The target is a probable Fe(2+)-trafficking protein from Myxococcota. The binding site combines helical surface with two loops, and the binder is a nanobody (VHH).

Target sequence: MARNVTCIKLGREAEGLEKPPFKGDLGQRVFDNVSKDAWRMWLEHSKMLINEYRLDLTSEQGQRIWMTELEKYFWGDGSELPPEFQPKG

Starting nanobody: QVQLVESGGGLVQAGGTLKLSCAASGSISSDYDMAWYRQAPGKQRELVASINSDGRTRYADSVKGRFTISKDNAENTLYLRMNSLKPEDTAVYYCKALRLSDLRMNQYWGQGTQVTVSS

This is the structural model for those sequences.
């Protein structure tokens, strides 16, 4: 019934999503490696990004930015210089 | 599930006005971001206008000042009022709805309505 994944964010087995959250390779990668709980954490994080960057998810550019940040959230490293070093992209 | 059906397209002379409607069979709550896209023959589909769940609107530069997007949550309907139409506005116009949920990104498209602007 419910499926488990080895969740990359939580570092343990946890209940996975029932379907990929969106189509494409990244959506499949999330489906394979991200639990429901980690997905919810991303959604909360992404609300701040949407507001901060004024993203329009109905647009292709808005979704591309959102998916790029999603990929950084789960598989990017947080070893980039702290935000206070350079606020500009 | 949400089904989107566009209407109000047709043939109009340049300088004319049309109002497109997009009726939803499900509830379009205030949580949905909505948009109009268009696709002319041989061209890529392009965003025309969007209205976010918070009411913020955006327009492609080519239609800014001529088109107005709005939605009526009580009627479950998205609108596009198109003034000062030009032949380059000729395209099939599509309605799009999007909502993020705690399980997935839900996206829906309508079947499209043809707009033809004659010179």
């Amino acid at each position: 019934m419910a499926r488990n994944v080895t969740c990359i964010k939580l570092g343990r087995e946890a209940e996975g999503l029932e379907k990929p959250p969106f189509k494409g390779d990244l959506g499949q990668r999330v489906f394979d490696n991200v639990s429901k709980d980690a997905w919810r954490m991303w959604l909360e994080h992404s609300k701040m990004l949407i507001n901060e960057y004024r993203l329009d998810l109905t647009s292709e550019q808005g979704q591309r930015i959102w998916m790029t940040e999603l990929e950084k959230y789960f598989w990017g490293d947080g070893s980039e210089l702290p935000p206070e070093f350079q606020p500009k992209g | 599930q949400v089904q989107l059906v566009e209407s109000g397209g047709g043939l109009v002379q340049a300088g004319g006005t049309l109002k497109l409607s997009c009726a939803a069979s499900g509830s379009i709550s205030s949580d949905y971001d909505m948009a109009w896209y268009r696709q002319a023959p041989g061209k890529q589909r392009e965003l025309v206008a969007s209205i976010n769940s918070d009411g913020r609107t955006r327009y492609a530069d080519s239609v800014k000042g001529r088109f107005t997007i709005s939605k009526d949550n009580a009627e479950n309907t998205l609108y596009l009022r198109m003034n000062s139409l030009k032949p380059e506005d000729t395209a099939v116009y599509y309605c799009k709805a999007l909502r993020l949920s705690d399980l997935r990104m839900n996206q829906y498209w309508g079947q499209g309505t043809q707009v033809t602007v004659s010179s």

Residues are numbered sequentially along each chain, not by an antibody scheme. At the start, the target loop from Arg54 to Ser59 meets all three of the binder's complementarity-determining regions (CDRs) and part of its framework. CDR3 also reaches target Leu43, Gln63 and Trp66 on the helices, and Pro21 in the other loop.

Every structure and binding outcome here comes from computation rather than experiment. Each round mutates the best design so far, called the reference, and is compared with it.

## Round 1: L100K

The CDR3 mutation L100K registers a large drop in predicted affinity. In the reference, binder Leu100 rests against a hydrophobic cluster of target Leu43, Leu57 and Trp66. With lysine there, the complex cannot be modelled with confidence, so the new contacts are unknown. The likely cause is the cost of burying a charge among nonpolar side chains. Leucine stays.

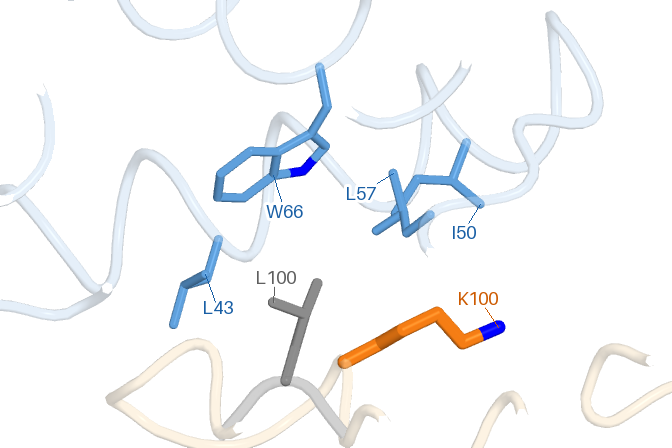
L100K is shown with target Leu43, Ile50, Leu57 and Trp66, with the old side chain in gray, the new one in orange and target residues in blue. Each close-up shows one of several predicted models, with close polar atoms joined by dashes; the text counts only contacts that most of the models share.

## Round 2: L103V

Against the target, L103V in CDR3 makes for a better predicted binder. Binder Leu103 only grazes target Leu17, Pro21, Lys36 and Trp39, and valine keeps light contact with all but Lys36. A beta-branched residue may suit the shape of the loop, though these faint contacts do not explain the gain. L103V enters the reference.

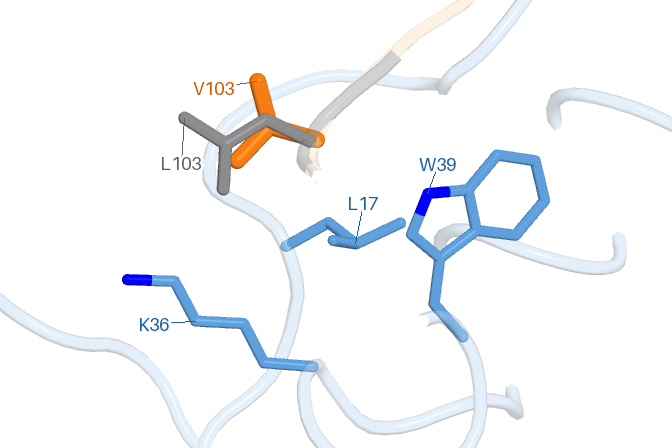
L103V is shown with target Leu17, Lys36 and Trp39.

## Round 3: D33N

In terms of predicted binding, D33N in CDR1 leaves the design inferior to the reference. Binder Asp33 brushes target Leu57 and Thr58, while its neutral counterpart asparagine reaches only Thr58. Elsewhere, binder Arg56 picks up packing against target Arg54, and binder Leu47 loses its contact with target Ser59. This suggests a small shift along the target loop, without identifying a clear cause. Asp33 is retained.

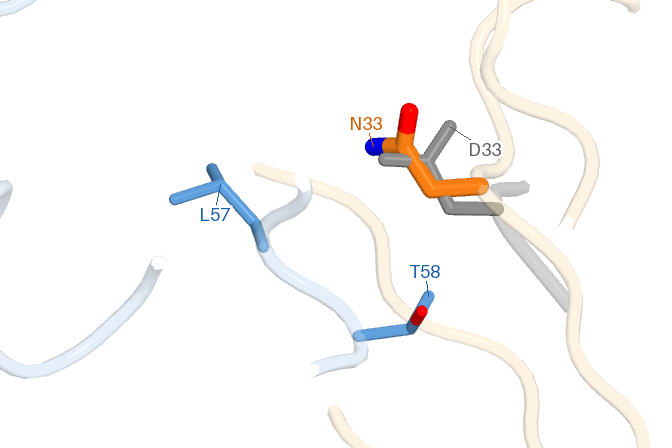
D33N appears beside target Leu57 and Thr58.

## Round 4: K96R

Relative to the reference, K96R at the base of CDR3 is predicted to give a poorer binder. Binder Lys96 donates a hydrogen bond to the backbone of target Thr58, and arginine keeps both that bond and the positive charge. The contacts therefore leave the loss unexplained, although the broader guanidinium group may fit less comfortably. Lysine stays.

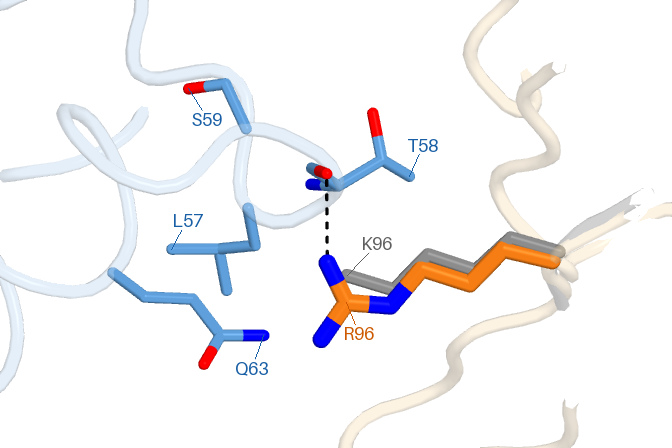
K96R is shown with target Leu57, Thr58, Ser59 and Gln63.

## Round 5: D102M

It would seem that D102M in CDR3 leaves modelled affinity much lower. Binder Asp102 forms a salt bridge with target Arg40 and uses its backbone to hydrogen-bond to target Trp39. Methionine preserves the backbone bond and lies against Arg40, but cannot pair with its charge. Packing appears to be a poor substitute for this salt bridge, and Asp102 is kept.

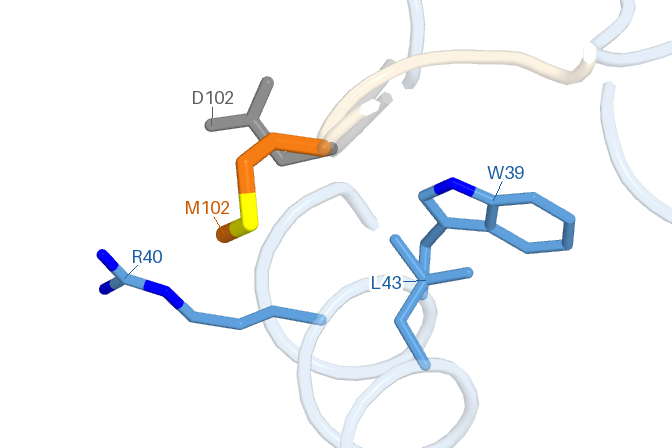
D102M appears with target Trp39, Arg40 and Leu43.

## Round 6: D33E

The mutation is D33E in CDR1, and the predicted hold on the target is far looser. Binder Asp33 makes only glancing contact with target Leu57 and Thr58, yet the glutamate variant has no reliable bound model. Since the charge is unchanged, the extra methylene may be hard to accommodate beside the target loop. The reference stands.

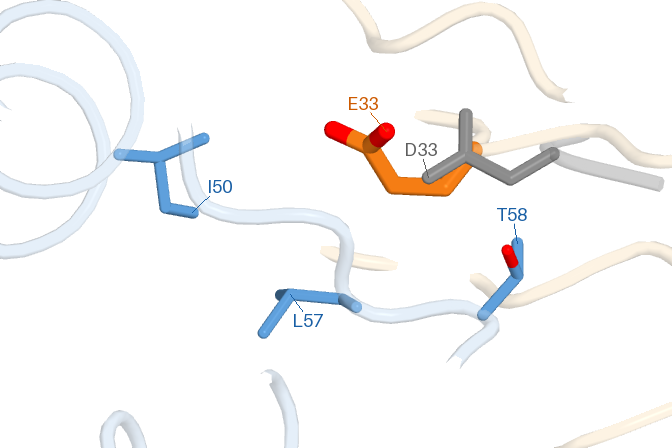
D33E is shown with target Ile50, Leu57 and Thr58.

## Round 7: R104G

The CDR3 mutation R104G registers a large rise in predicted affinity. Binder Arg104 leans on target Pro21 but brings its positive charge close to target Lys19. Glycine removes that charge and keeps just a light touch on target Pro21 and Trp39, while neighbouring binder Met105 gains packing against target Gln63. Relief of repulsion is a plausible reason, and glycine's flexibility may also help CDR3 settle. R104G joins L103V in the reference.

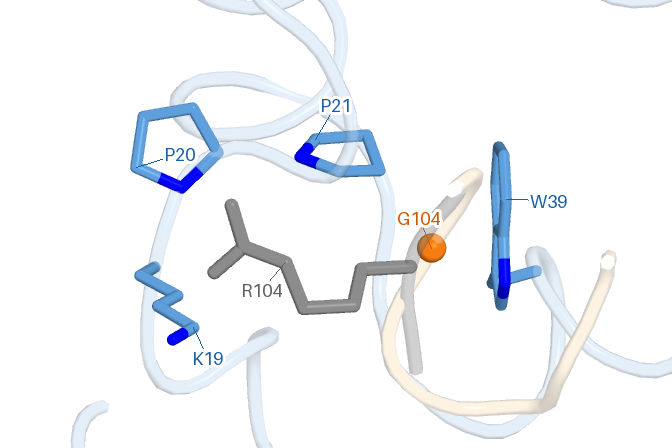
R104G appears with target Lys19, Pro20, Pro21 and Trp39.

## Round 8: Y32N and L98V

Against the target, Y32N in CDR1 and L98V in CDR3 together make for a better predicted binder. Binder position 32 has no persistent target contact as either tyrosine or asparagine. Binder Leu98 sits against target Leu57, whereas valine meets both Leu57 and Thr58. Branching closer to the backbone may fit this loop more snugly, but neither mutation is tested alone, so the gain belongs to the pair. Both are carried forward.

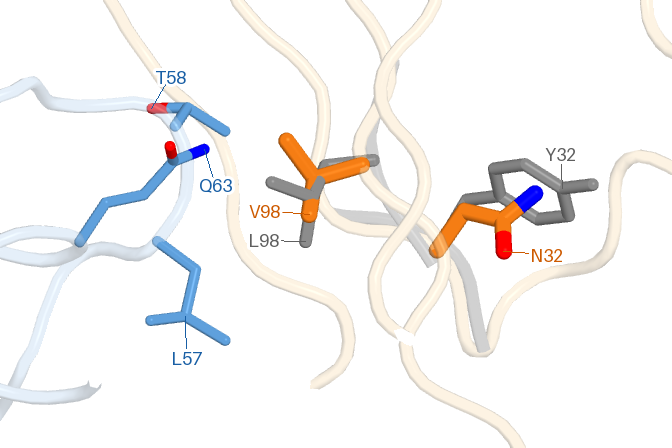
L98V and Y32N are shown with target Leu57, Thr58 and Gln63.

## Round 9: D31L

In terms of computed binding, D31L in CDR1 makes the design inferior to the reference. Neither residue at binder position 31 holds a lasting contact with the target. Nearby, binder Asp33 gains packing and a hydrogen bond to the backbone of target Leu57, but also comes close to the like charge of target Asp56. The effect may thus be indirect, with repulsion outweighing the added contacts. Asp31 stays.

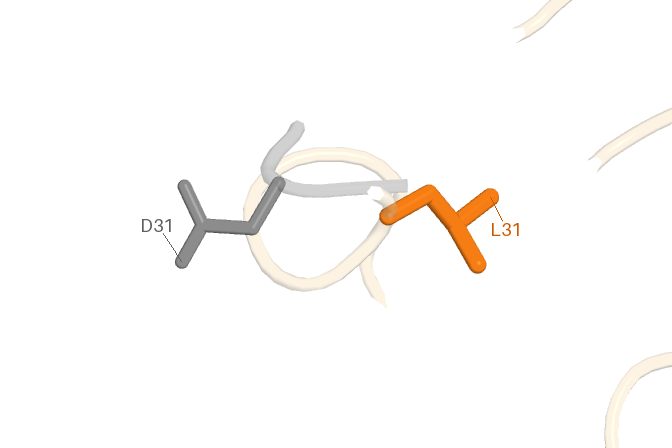
D31L is shown with no target residue near enough to draw.

## Round 10: V103E

Relative to the reference, V103E in CDR3 is predicted to give a roughly equivalent binder. Binder Val103 now skims target Pro21 and Trp39, and glutamate skims Pro20 and Pro21. The position seems peripheral enough for a charge to remain in water, at little cost or benefit. Valine is retained.

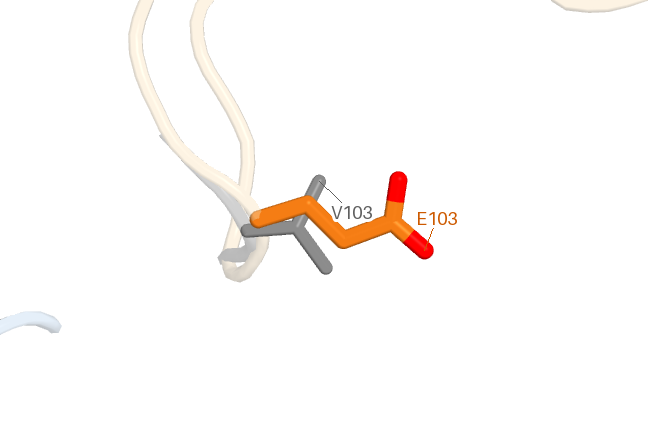
V103E is shown in close-up without any target residues.

## Round 11: R56F and Q107N

It would seem that R56F in CDR2 and Q107N in CDR3 leave predicted affinity about where it was. Binder Arg56 lies against target Arg54, which phenylalanine only grazes. At binder position 107, the shorter amide still hydrogen-bonds to target Gln63. Binder Asp102 also loses its packing against target Arg40. The lost packing appears to matter little, unless the two mutations offset each other. Neither is adopted.

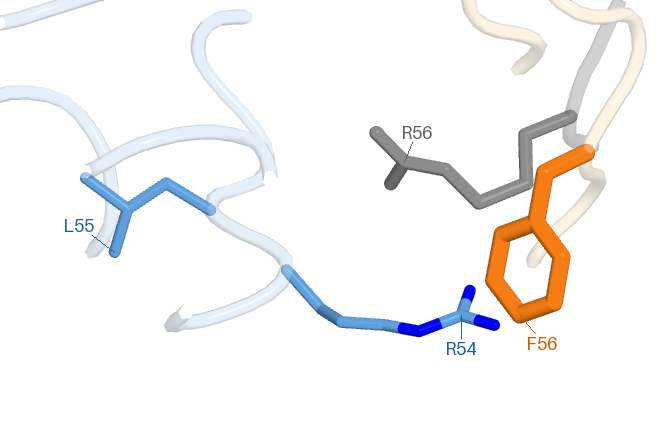
R56F appears beside target Arg54 and Leu55.

## Round 12: A35Q and S50A

The mutations are A35Q in CDR1 and S50A in CDR2, and the modelled hold on the target is far looser. In the reference, binder Ala35 fits against target Thr58, and binder Ser50 hydrogen-bonds to target Asp56. The double mutant cannot be placed reliably on the target. Glutamine may crowd a space suited to a methyl group, and alanine lacks serine's bonding hydroxyl, so either or both could be responsible. Both are discarded.

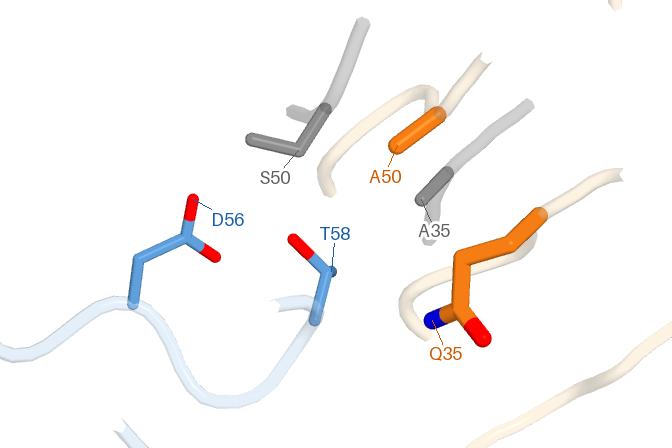
A35Q and S50A are shown with target Asp56 and Thr58.

## Round 13: S101N and G104R

The CDR3 pair S101N and G104R registers a large drop in predicted affinity. Binder Ser101 hydrogen-bonds through its backbone to target Trp39, whereas asparagine merely brushes target Leu43, and binder Val103 takes up a backbone bond to Trp39. Binder Arg104 presses against target Lys19 and Pro21, bringing the two positive charges together again, and binder Asp102 loses packing with target Arg40. Renewed repulsion would agree with round 7, but S101N may contribute too. The reference keeps Ser101 and Gly104.

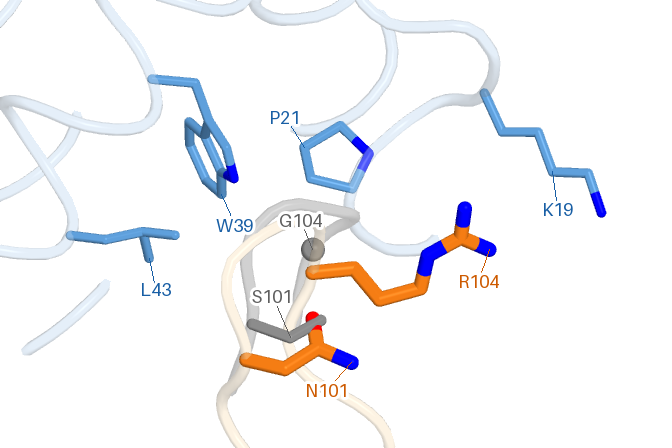
G104R and S101N appear with target Lys19, Pro21, Trp39 and Leu43.

## Round 14: D33G and Q107N

Against the target, D33G in CDR1 with Q107N in CDR3 makes for essentially unchanged predicted binding. Binder Asp33 lightly touches target Leu57 and Thr58, and glycine retains only the touch on Thr58. Binder Asn107 again preserves the hydrogen bond to target Gln63. At least in this pairing, position 33 does not need a negative charge, which argues against charge loss alone explaining round 3. Neither mutation is kept.

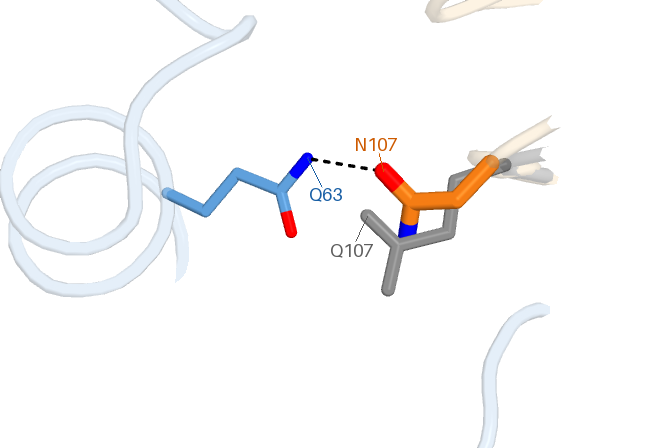
Q107N is shown with target Gln63.

## Round 15: R56D

In terms of expected binding, R56D in CDR2 puts the design on par with the reference. Binder Arg56 rests against target Arg54, so reversing its charge could in principle create a salt bridge. Instead, the aspartate finds no stable partner, and binder Asp102 loses its packing against target Arg40. Together with round 11, this suggests that binder position 56 contributes little. Arginine stays.

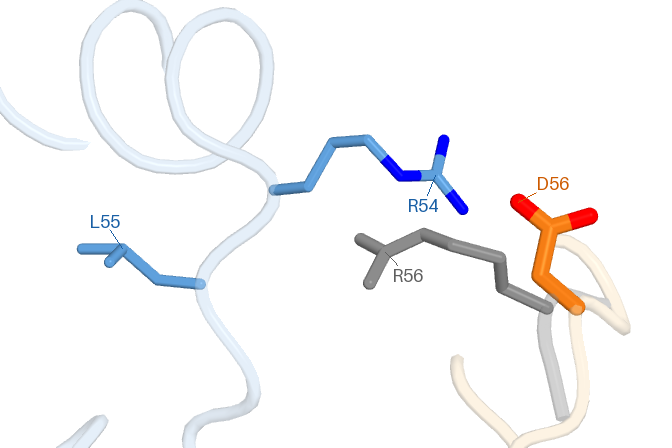
R56D appears with target Arg54 and Leu55.

## Round 16: N106D

The mutation is N106D in CDR3, and the predicted hold on the target is neither appreciably tighter nor looser. Binder Asn106 just reaches target Pro21, while aspartate forms a salt bridge with target Lys19. The attraction may be offset by the cost of drawing both charged groups out of water and restraining the lysine. Asn106 is retained.

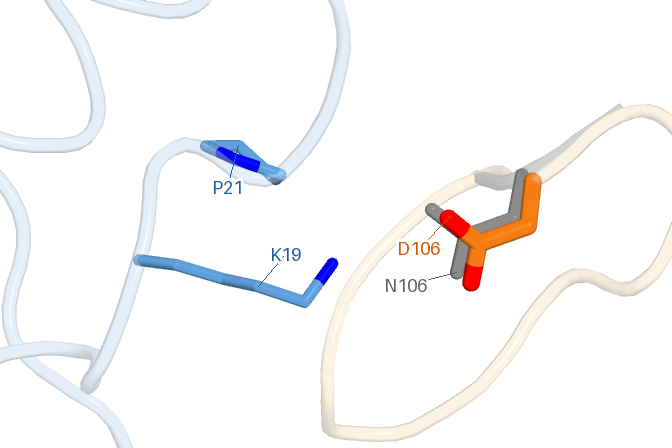
N106D is shown with target Lys19 and Pro21.

## The final design and what the target favors

The best design is the reference established in round 8, carrying Y32N, L98V, L103V and R104G. It is predicted to bind far better than the starting nanobody, and its interface is modelled with confidence.

Final nanobody: QVQLVESGGGLVQAGGTLKLSCAASGSISSDNDMAWYRQAPGKQRELVASINSDGRTRYADSVKGRFTISKDNAENTLYLRMNSLKPEDTAVYYCKAVRLSDVGMNQYWGQGTQVTVSS

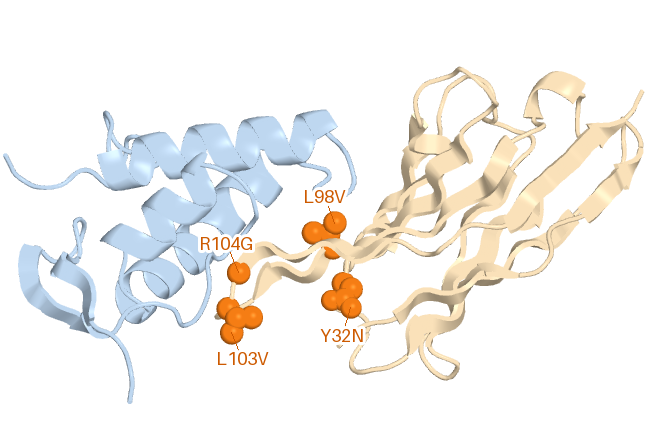
The whole final complex is shown with the target in pale blue, the binder in pale orange and the side chains that differ from the start as orange spheres.

On the target's helices, the predictions favor a hydrophobic anchor with polar contacts around it. Binder Leu100 packs against target Leu43 and Trp66, and binder Asp102 pairs with target Arg40. Putting lysine at the first position or methionine at the second is strongly disfavored. Binder Met105 covers target Gln63 and Trp66 and shares a backbone hydrogen bond with target Pro21, while the backbone of binder Ser101 bonds to target Trp39. Either glutamine or asparagine at binder position 107 can reach target Gln63.

Along the target loop from Arg54 to Thr58, the predictions favor compact side chains and well-placed hydrogen bonds. Binder Ala35 and Val98 supply the packing, binder Tyr37 and Lys96 bond to the backbone of target Thr58, and binder Ser50 and Arg58 engage target Asp56. Added bulk looks risky here, given K96R, D33E and the A35Q and S50A pair. D33N and D31L show that even CDR1 positions with little or no target contact can be sensitive.

Near target Lys19 and Pro21, the predictions favor valine over leucine at binder position 103 and, much more strongly, glycine over arginine at 104. Adding an acid at binder position 103 or 106 brings no clear predicted gain, so the priority on this edge is to keep a bulky positive side chain away from target Lys19.